# Designing a minibinder for the Zetavirus head-to-tail stopper

This site on the Zetavirus head-to-tail stopper mixes oily side chains with charged ones and exposed backbone groups across strands and loops. A binder must cover the nonpolar surface without burying polar groups that have no partner. The binding effects and structures described here all come from computation, not from experiment.

Target sequence: MLTTLRSPDLVHRLRPGTRVDGVGDTVRDWRTPERVRIPNATLEPVTSTATDGSVLIIESQRRLLIVGTFDLKATDRVEADGEVWRVDGVPAVRRGLITGTHTAVKLERIEAR

Starting binder, with three helices: DEIEEEFIQLYVENGYSYRFLQLFMYNYVKKRNKDNGSKSDEEFKRLYQSVRKRVEKRIEERQ

Co-folded model of the target and the binder:
Amino acid sequence: MLTTLRSPDLVHRLRPGTRVDGVGDTVRDWRTPERVRIPNATLEPVTSTATDGSVLIIESQRRLLIVGTFDLKATDRVEADGEVWRVDGVPAVRRGLITGTHTAVKLERIEAR
Amino acid sequence: DEIEEEFIQLYVENGYSYRFLQLFMYNYVKKRNKDNGSKSDEEFKRLYQSVRKRVEKRIEERQ
Repeated sequence: MLTTLRSPDLVHRLRPGTRVDGVGDTVRDWRTPERVRIPNATLEPVTSTATDGSVLIIESQRRLLIVGTFDLKATDRVEADGEVWRVDGVPAVRRGLITGTHTAVKLERIEAR
Repeated sequence: DEIEEEFIQLYVENGYSYRFLQLFMYNYVKKRNKDNGSKSDEEFKRLYQSVRKRVEKRIEERQ
């Protein structure tokens, strides 16, 4: 049963709408974001190494890896692992000479308030 | 071979998980076999086993 070893994670892009606020400015509207499945992706922990050599998991961060490319902007959010994550920086498209293209995305937890 | 080395580098240099490596490898193999599932499964098994073995050896050499 090798297919389970190759199973992608369930990951969605959240893209905000727009609205005009009370002073006439166009602002992002997160009340009903567009939700689209991101296919062929895995959500991975981010680690750091302390000076004593121990490995620490940075729970506020994740790395999203996508086979190929996907329409994902720095202003989008990602829903995964029961939480909503902010895209940190610009998704990095990486091209191997033989293996092809994949995309790496740094995610940070949105602080609940 | 060069294909295997590129996949090995994704693990060793970029720290990608074996889960992503398998997903990426299988997609690579599917493209080569024009989505023929039976051929893709056979080639994937050989490729992943070879890459996994070489990764494990390289990790041992770094210890």

Substitutions always refer to the binder. Each variant is built on the current lead, initially the starting design, and compared with it.

## The rim of the interface

In what direction, if any, would E2V+F44T move predicted binding?

Result: Downward. In binder helix 3, Phe44 packs against target Leu2 and Arg6, whereas the smaller threonine makes no lasting contact. The salt bridge from binder Asp41 to target Arg6 also goes. Val2, in helix 1, meets target Ile98 more fully than glutamate does. The lost aromatic packing may outweigh that gain, but the substitutions are not tested separately.

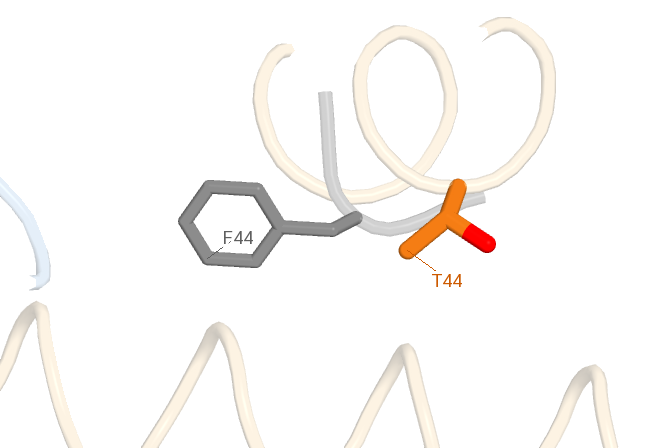
F44T, with the old binder laid onto the new pose and no target residue near enough to draw; close-ups show the old side chain in gray, the new in orange and target residues in blue. Throughout, dashed lines are the polar contacts of just the one model drawn; the description keeps to bonds found in a majority of the models.

Which is expected to bind more tightly, Y28W+F44L or the current lead?

Result: The current lead. In helix 2, Trp28 trades tyrosine's packing on target Ile98 for a hydrogen bond to that residue's backbone and contact with target Thr99. Leu44 is nonpolar but, like threonine, loses touch with the target. This again suggests value in the ring at 44, though tryptophan could share the blame.

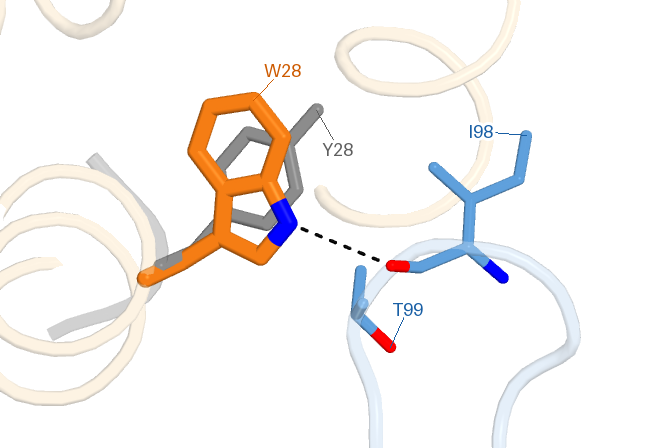
Y28W beside target Ile98 and Thr99.

What is the predicted verdict on S38R?

Result: Neutral. Neither serine nor arginine at this binder loop position holds a contact with the target, so the added charge apparently has nothing to act on. Ser38 stays.

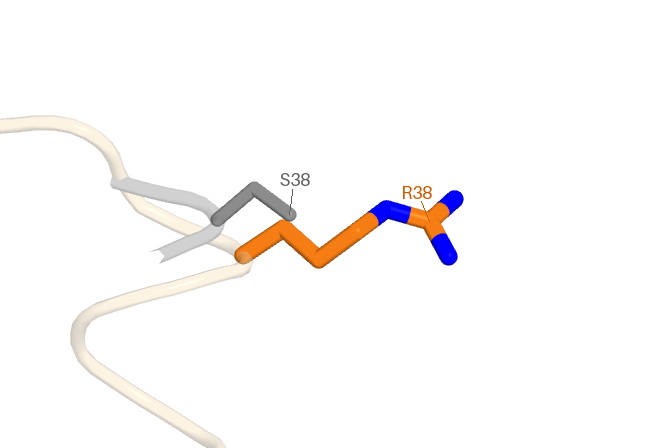
S38R, with no target residue close enough to appear.

## The first loop and its flanking helices

Do the predictions make Y16H a priority for synthesis?

Result: No; computed binding falls. Tyr16, in the binder's first loop, packs against target Arg63, Leu65 and His102 and hydrogen-bonds to target Arg94 and His102. Histidine keeps the Leu65 and His102 contacts but loses both arginines, probably because it is shorter. The backbone hydrogen bond from binder Asn14 to target Arg63 disappears too.

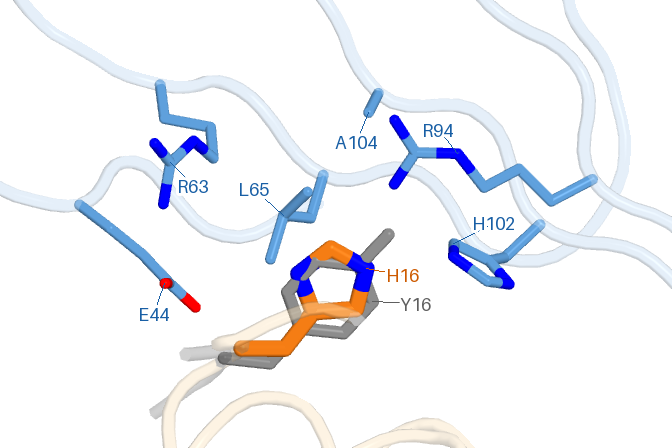
Y16H among target Glu44, Arg63, Leu65, Arg94, His102 and Ala104.

Does N14E+Q22R rate as positive, negative or null for predicted affinity?

Result: Positive, most likely. At the end of helix 1, Glu14 retains asparagine's backbone hydrogen bond to target Arg63 and adds a salt bridge to target Arg94, a natural partner for an acid. In helix 2, Gln22 lies against target Leu5 and Arg6; arginine keeps the Leu5 packing and hydrogen-bonds to its backbone. Either substitution could supply the gain. Both are carried forward in the new lead.

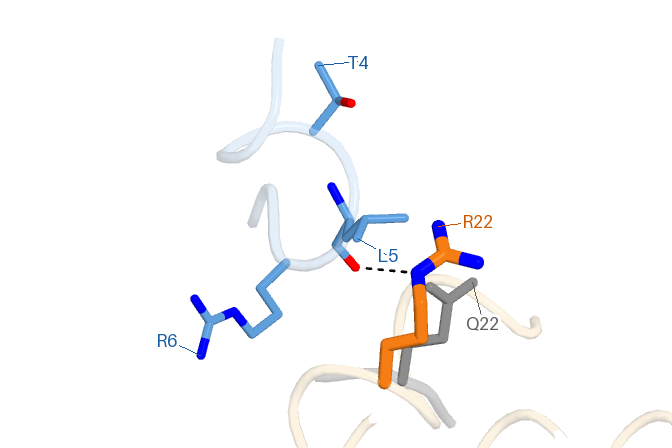
Q22R next to target Thr4, Leu5 and Arg6.

Is modelled complex formation favored or disfavored by F24K+F44V?

Result: Disfavored. Phe24, in helix 2, covers target Val67 and the stretch from Thr99 to His102. Lysine hydrogen-bonds to target Thr99 and Gly100 and still touches His102, but leaves Val67. These bonds may not repay the cost of taking a charge out of water. Val44 also gives up phenylalanine's contact with target Arg6 and only grazes Leu5, so the cause remains ambiguous.

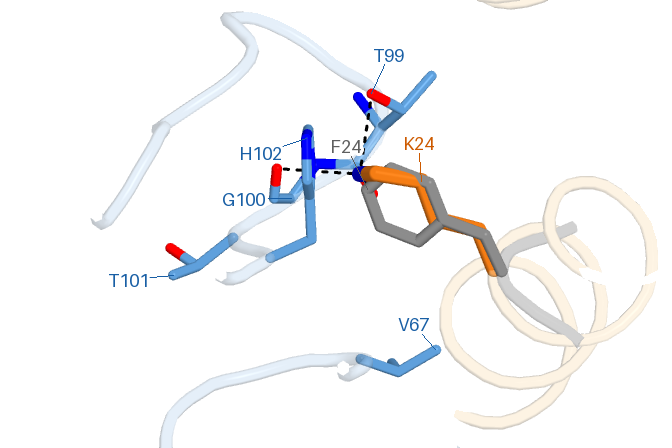
F24K with target Val67, Thr99, Gly100, Thr101 and His102.

Which way would E2W+Y26E shift computed binding?

Result: Downward. In the current lead, Tyr26 of helix 2 packs against target Arg6 and hydrogen-bonds to it. Glutamate might seem a good match for arginine, yet it makes no stable contact, and binder Asp41 loses its salt bridge to that arginine. Trp2, despite its bulk, touches target Ile98 less than Glu2 does. Either loss could contribute.

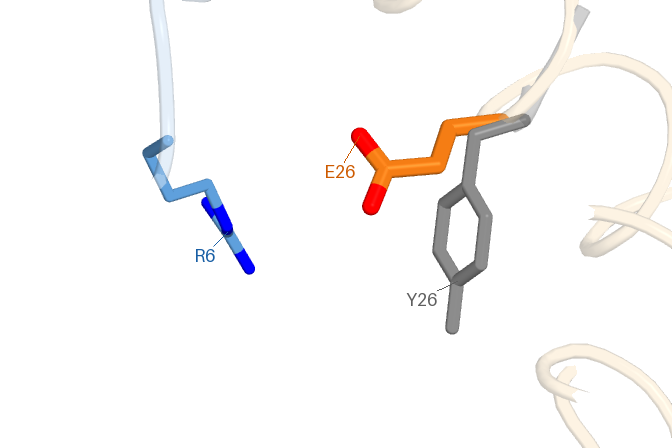
Y26E near target Arg6.

Between Y16K and the current lead, which is predicted to bind more tightly?

Result: The current lead, by a wide margin. Lysine preserves contacts with target Leu65 and His102, but loses Arg63 and replaces the hydrogen bond to Arg94 with a nearby like charge. Repulsion, added to the loss of the ring, plausibly explains why it fares worse than histidine.

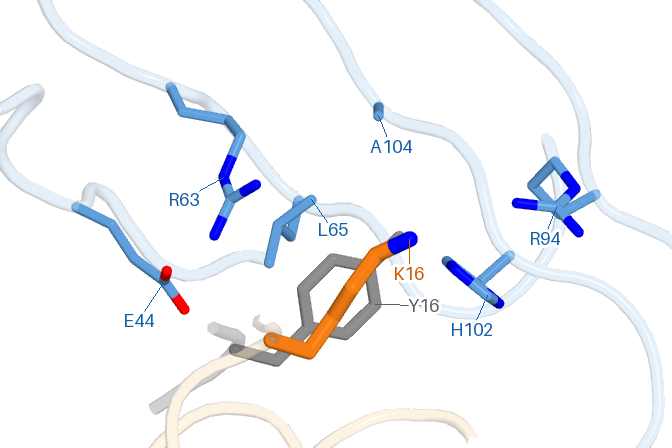
Y16K amid target Glu44, Arg63, Leu65, Arg94, His102 and Ala104.

How do the predictions judge E2P?

Result: Detrimental. Proline packs against target Ile98 just as glutamate does, so the local contacts do not explain the decline. Farther away, binder Arg22 loses hold of target Leu5, perhaps reflecting a small change in how the binder sits.

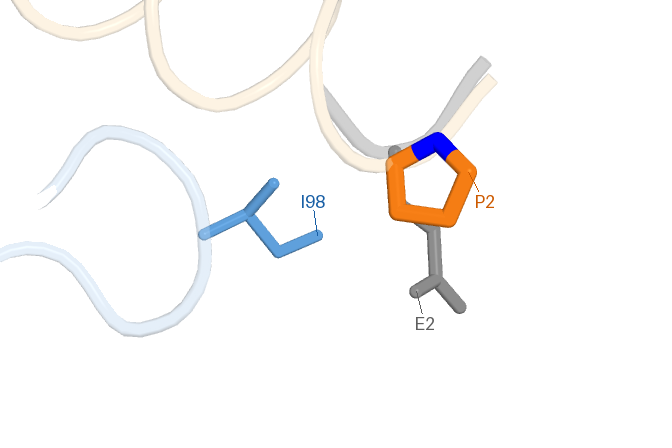
E2P alongside target Ile98.

## The face of helix 2

Should R19F+F24I be prioritized on predicted binding?

Result: No; it is expected to fall sharply. Binder Arg19 forms a salt bridge with target Asp9 and a hydrogen bond to the backbone of Leu43. Phenylalanine packs against target Arg6, Ser7, Pro8 and Thr42 but can supply neither polar interaction. Meanwhile, Ile24 retains only target Thr99 from the broad patch under Phe24. Both changes are plausible causes.

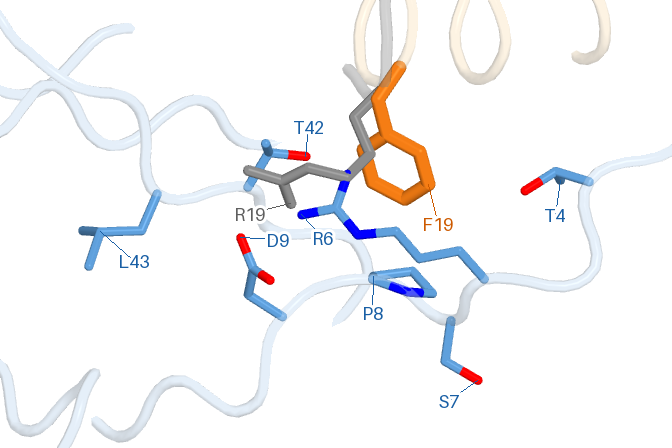
R19F with target Thr4, Arg6, Ser7, Pro8, Asp9, Thr42 and Leu43.

Is R22A+L23G positive, negative or null for computed affinity?

Result: Strongly negative, most likely. Ala22 loses arginine's contacts with target Leu5. Binder Leu23 rests on target Arg6, Pro8 and Asn40, whereas glycine merely brushes Leu2. The binder also shifts its pose. Removing neighboring side chains probably takes away support, and glycine may loosen the helix.

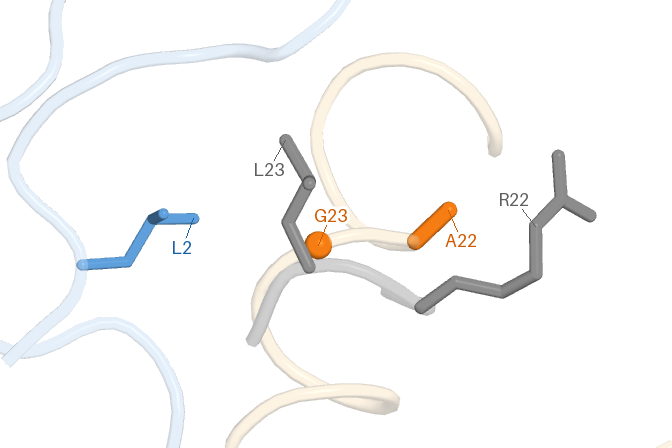
L23G and R22A near target Leu2, with the old binder overlaid on the new pose.

Does F20L+Y28E favor or disfavor the complex in the predictions?

Result: It strongly disfavors it. Binder Phe20 spans target Thr42, Leu65, Ile66, Val67 and His102, while binder Tyr28 rests on target Ile98. The variant has no reliable pose, so its contacts cannot be interpreted. Losing two aromatic rings from largely nonpolar surroundings is a reasonable explanation, without showing which matters more.

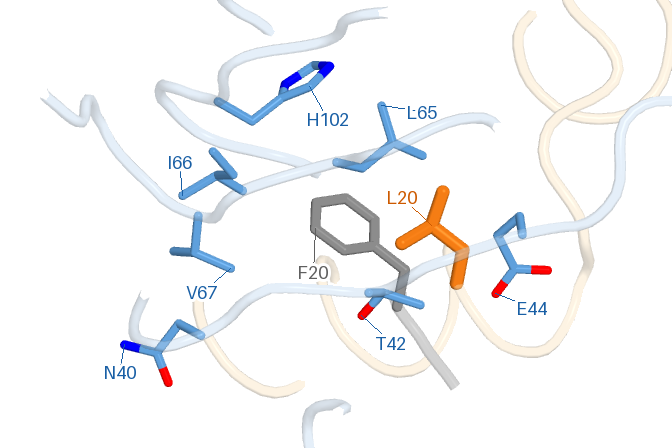
F20L with target Asn40, Thr42, Glu44, Leu65, Ile66, Val67 and His102.

## Around target His102

In what direction would F24N move modelled binding?

Result: Steeply downward. Asparagine only skims target Val67 and loses phenylalanine's contacts from Thr99 to His102. Binder Tyr28 also leaves target Ile98. This single substitution suggests that a small polar amide is a poor fit for the patch.

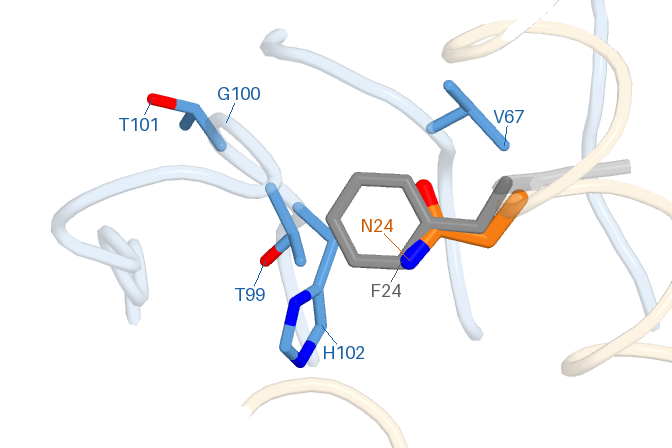
F24N beside target Val67, Thr99, Gly100, Thr101 and His102.

Which should bind more tightly according to the predictions, Y16F or the current lead?

Result: The current lead. Removing just the hydroxyl costs the hydrogen bonds to target Arg94 and His102, and the ring now packs only on His102. Binder Ser17 also loses its backbone hydrogen bond to target Glu44. Together with histidine and lysine, this suggests that the position needs both tyrosine's ring and its polar tip.

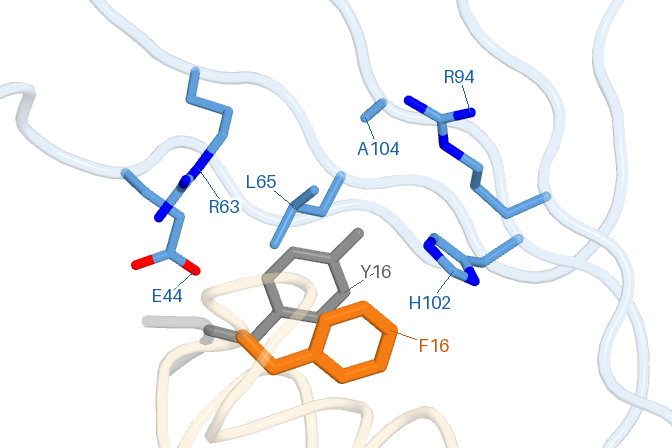
Y16F among target Glu44, Arg63, Leu65, Arg94, His102 and Ala104.

What is the computed verdict on L10H?

Result: Highly detrimental. Leu10, in helix 1, makes only slight contact with target His102. Histidine gains a hydrogen bond to target Thr99, while binder Arg22 loses target Leu5 and binder Phe24 loses target Gly100. The local contacts hardly explain so large a drop; a polar ring may disturb packing between the binder's helices.

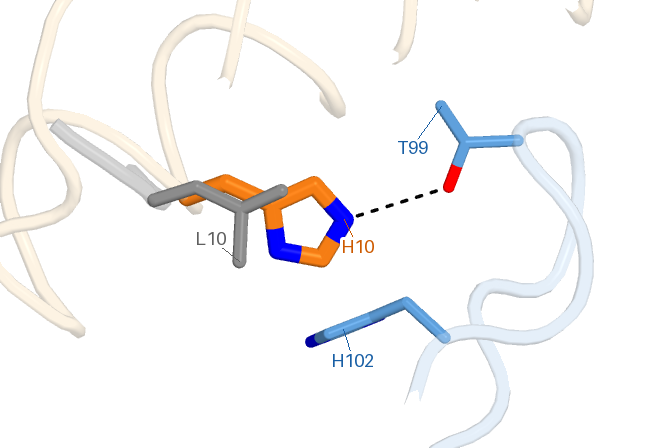
L10H near target Thr99 and His102.

Do the predictions support prioritizing F24L?

Result: Yes; expected binding rises, and F24L joins the lead. Leucine only lightly touches target Val67, Thr99 and His102, so its own contacts do not explain the gain. Binder Phe7 now packs on target Ile98 and binder Leu10 on target Thr99. A smaller nonpolar side chain may let helix 1 settle better, although those same contacts also appear in the much poorer R19F+F24I variant.

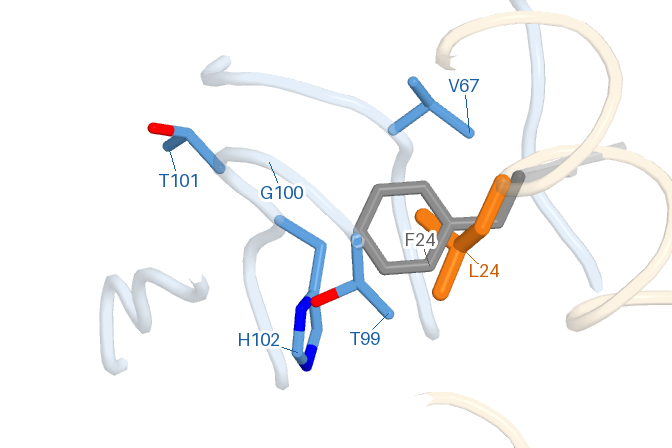
F24L with target Val67, Thr99, Gly100, Thr101 and His102.

How does L24V rate for predicted affinity?

Result: Strongly negative, most likely. Valine packs on target Thr99 alone. Binder Phe7, Leu10 and Leu23 lose contact with target Ile98, His102 and Val67, respectively. Valine is shorter than leucine and branches next to the backbone, which suits helices less well. Isoleucine shares that branching and also reaches only Thr99, suggesting that shape matters as well as oiliness.

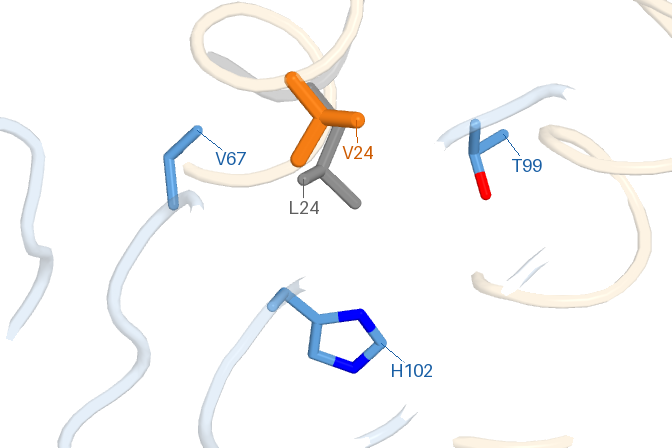
L24V beside target Val67, Thr99 and His102.

## What the target wants from a binder

The best design overall carries N14E+Q22R+F24L. It is predicted to bind far better than the starting design, with a confidently modelled interface.

Final sequence: DEIEEEFIQLYVEEGYSYRFLRLLMYNYVKKRNKDNGSKSDEEFKRLYQSVRKRVEKRIEERQ

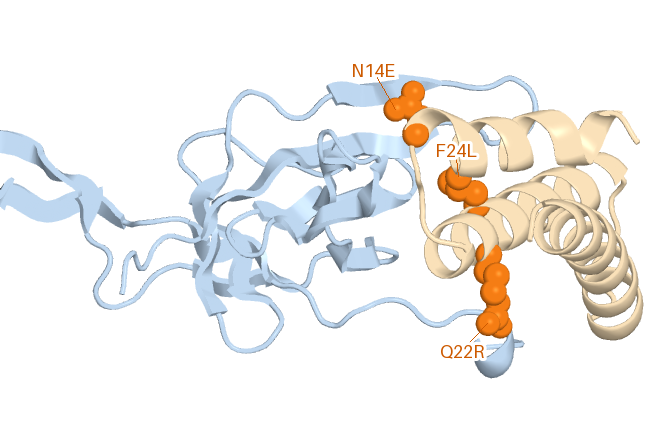
The final complex, with the target in pale blue, the binder in pale orange and side chains that differ from the start as orange spheres.

The predictions favor a nonpolar center, with binder Phe20 and Leu23 over the target strands around Val67, and binder Phe7, Leu10 and Tyr28 along the target's Ile98 to His102 stretch. At binder position 24, leucine does best, ahead of phenylalanine.

Around that center, they favor well-matched polar groups. Binder Tyr16 bonds to target Arg94 and His102, Glu14 pairs with target Arg94, and Arg19 with target Asp9. Binder Glu6 bonds to the backbone of the target's Leu97 to Thr99 loop and Ser17 to target Glu44, though neither is varied. Binder Tyr26 and Phe44 cover the target's N-terminal segment. Support for positions 14, 19, 20, 22, 23, 26, 28 and 44 comes from paired substitutions, and Arg22 keeps no steady contact in the final model.

The predictions discourage replacing Tyr16, especially with a positive charge, and placing histidine at 10, proline at 2, or asparagine or valine at 24. An added hydrogen bond or contact is not enough when the surrounding fit suffers.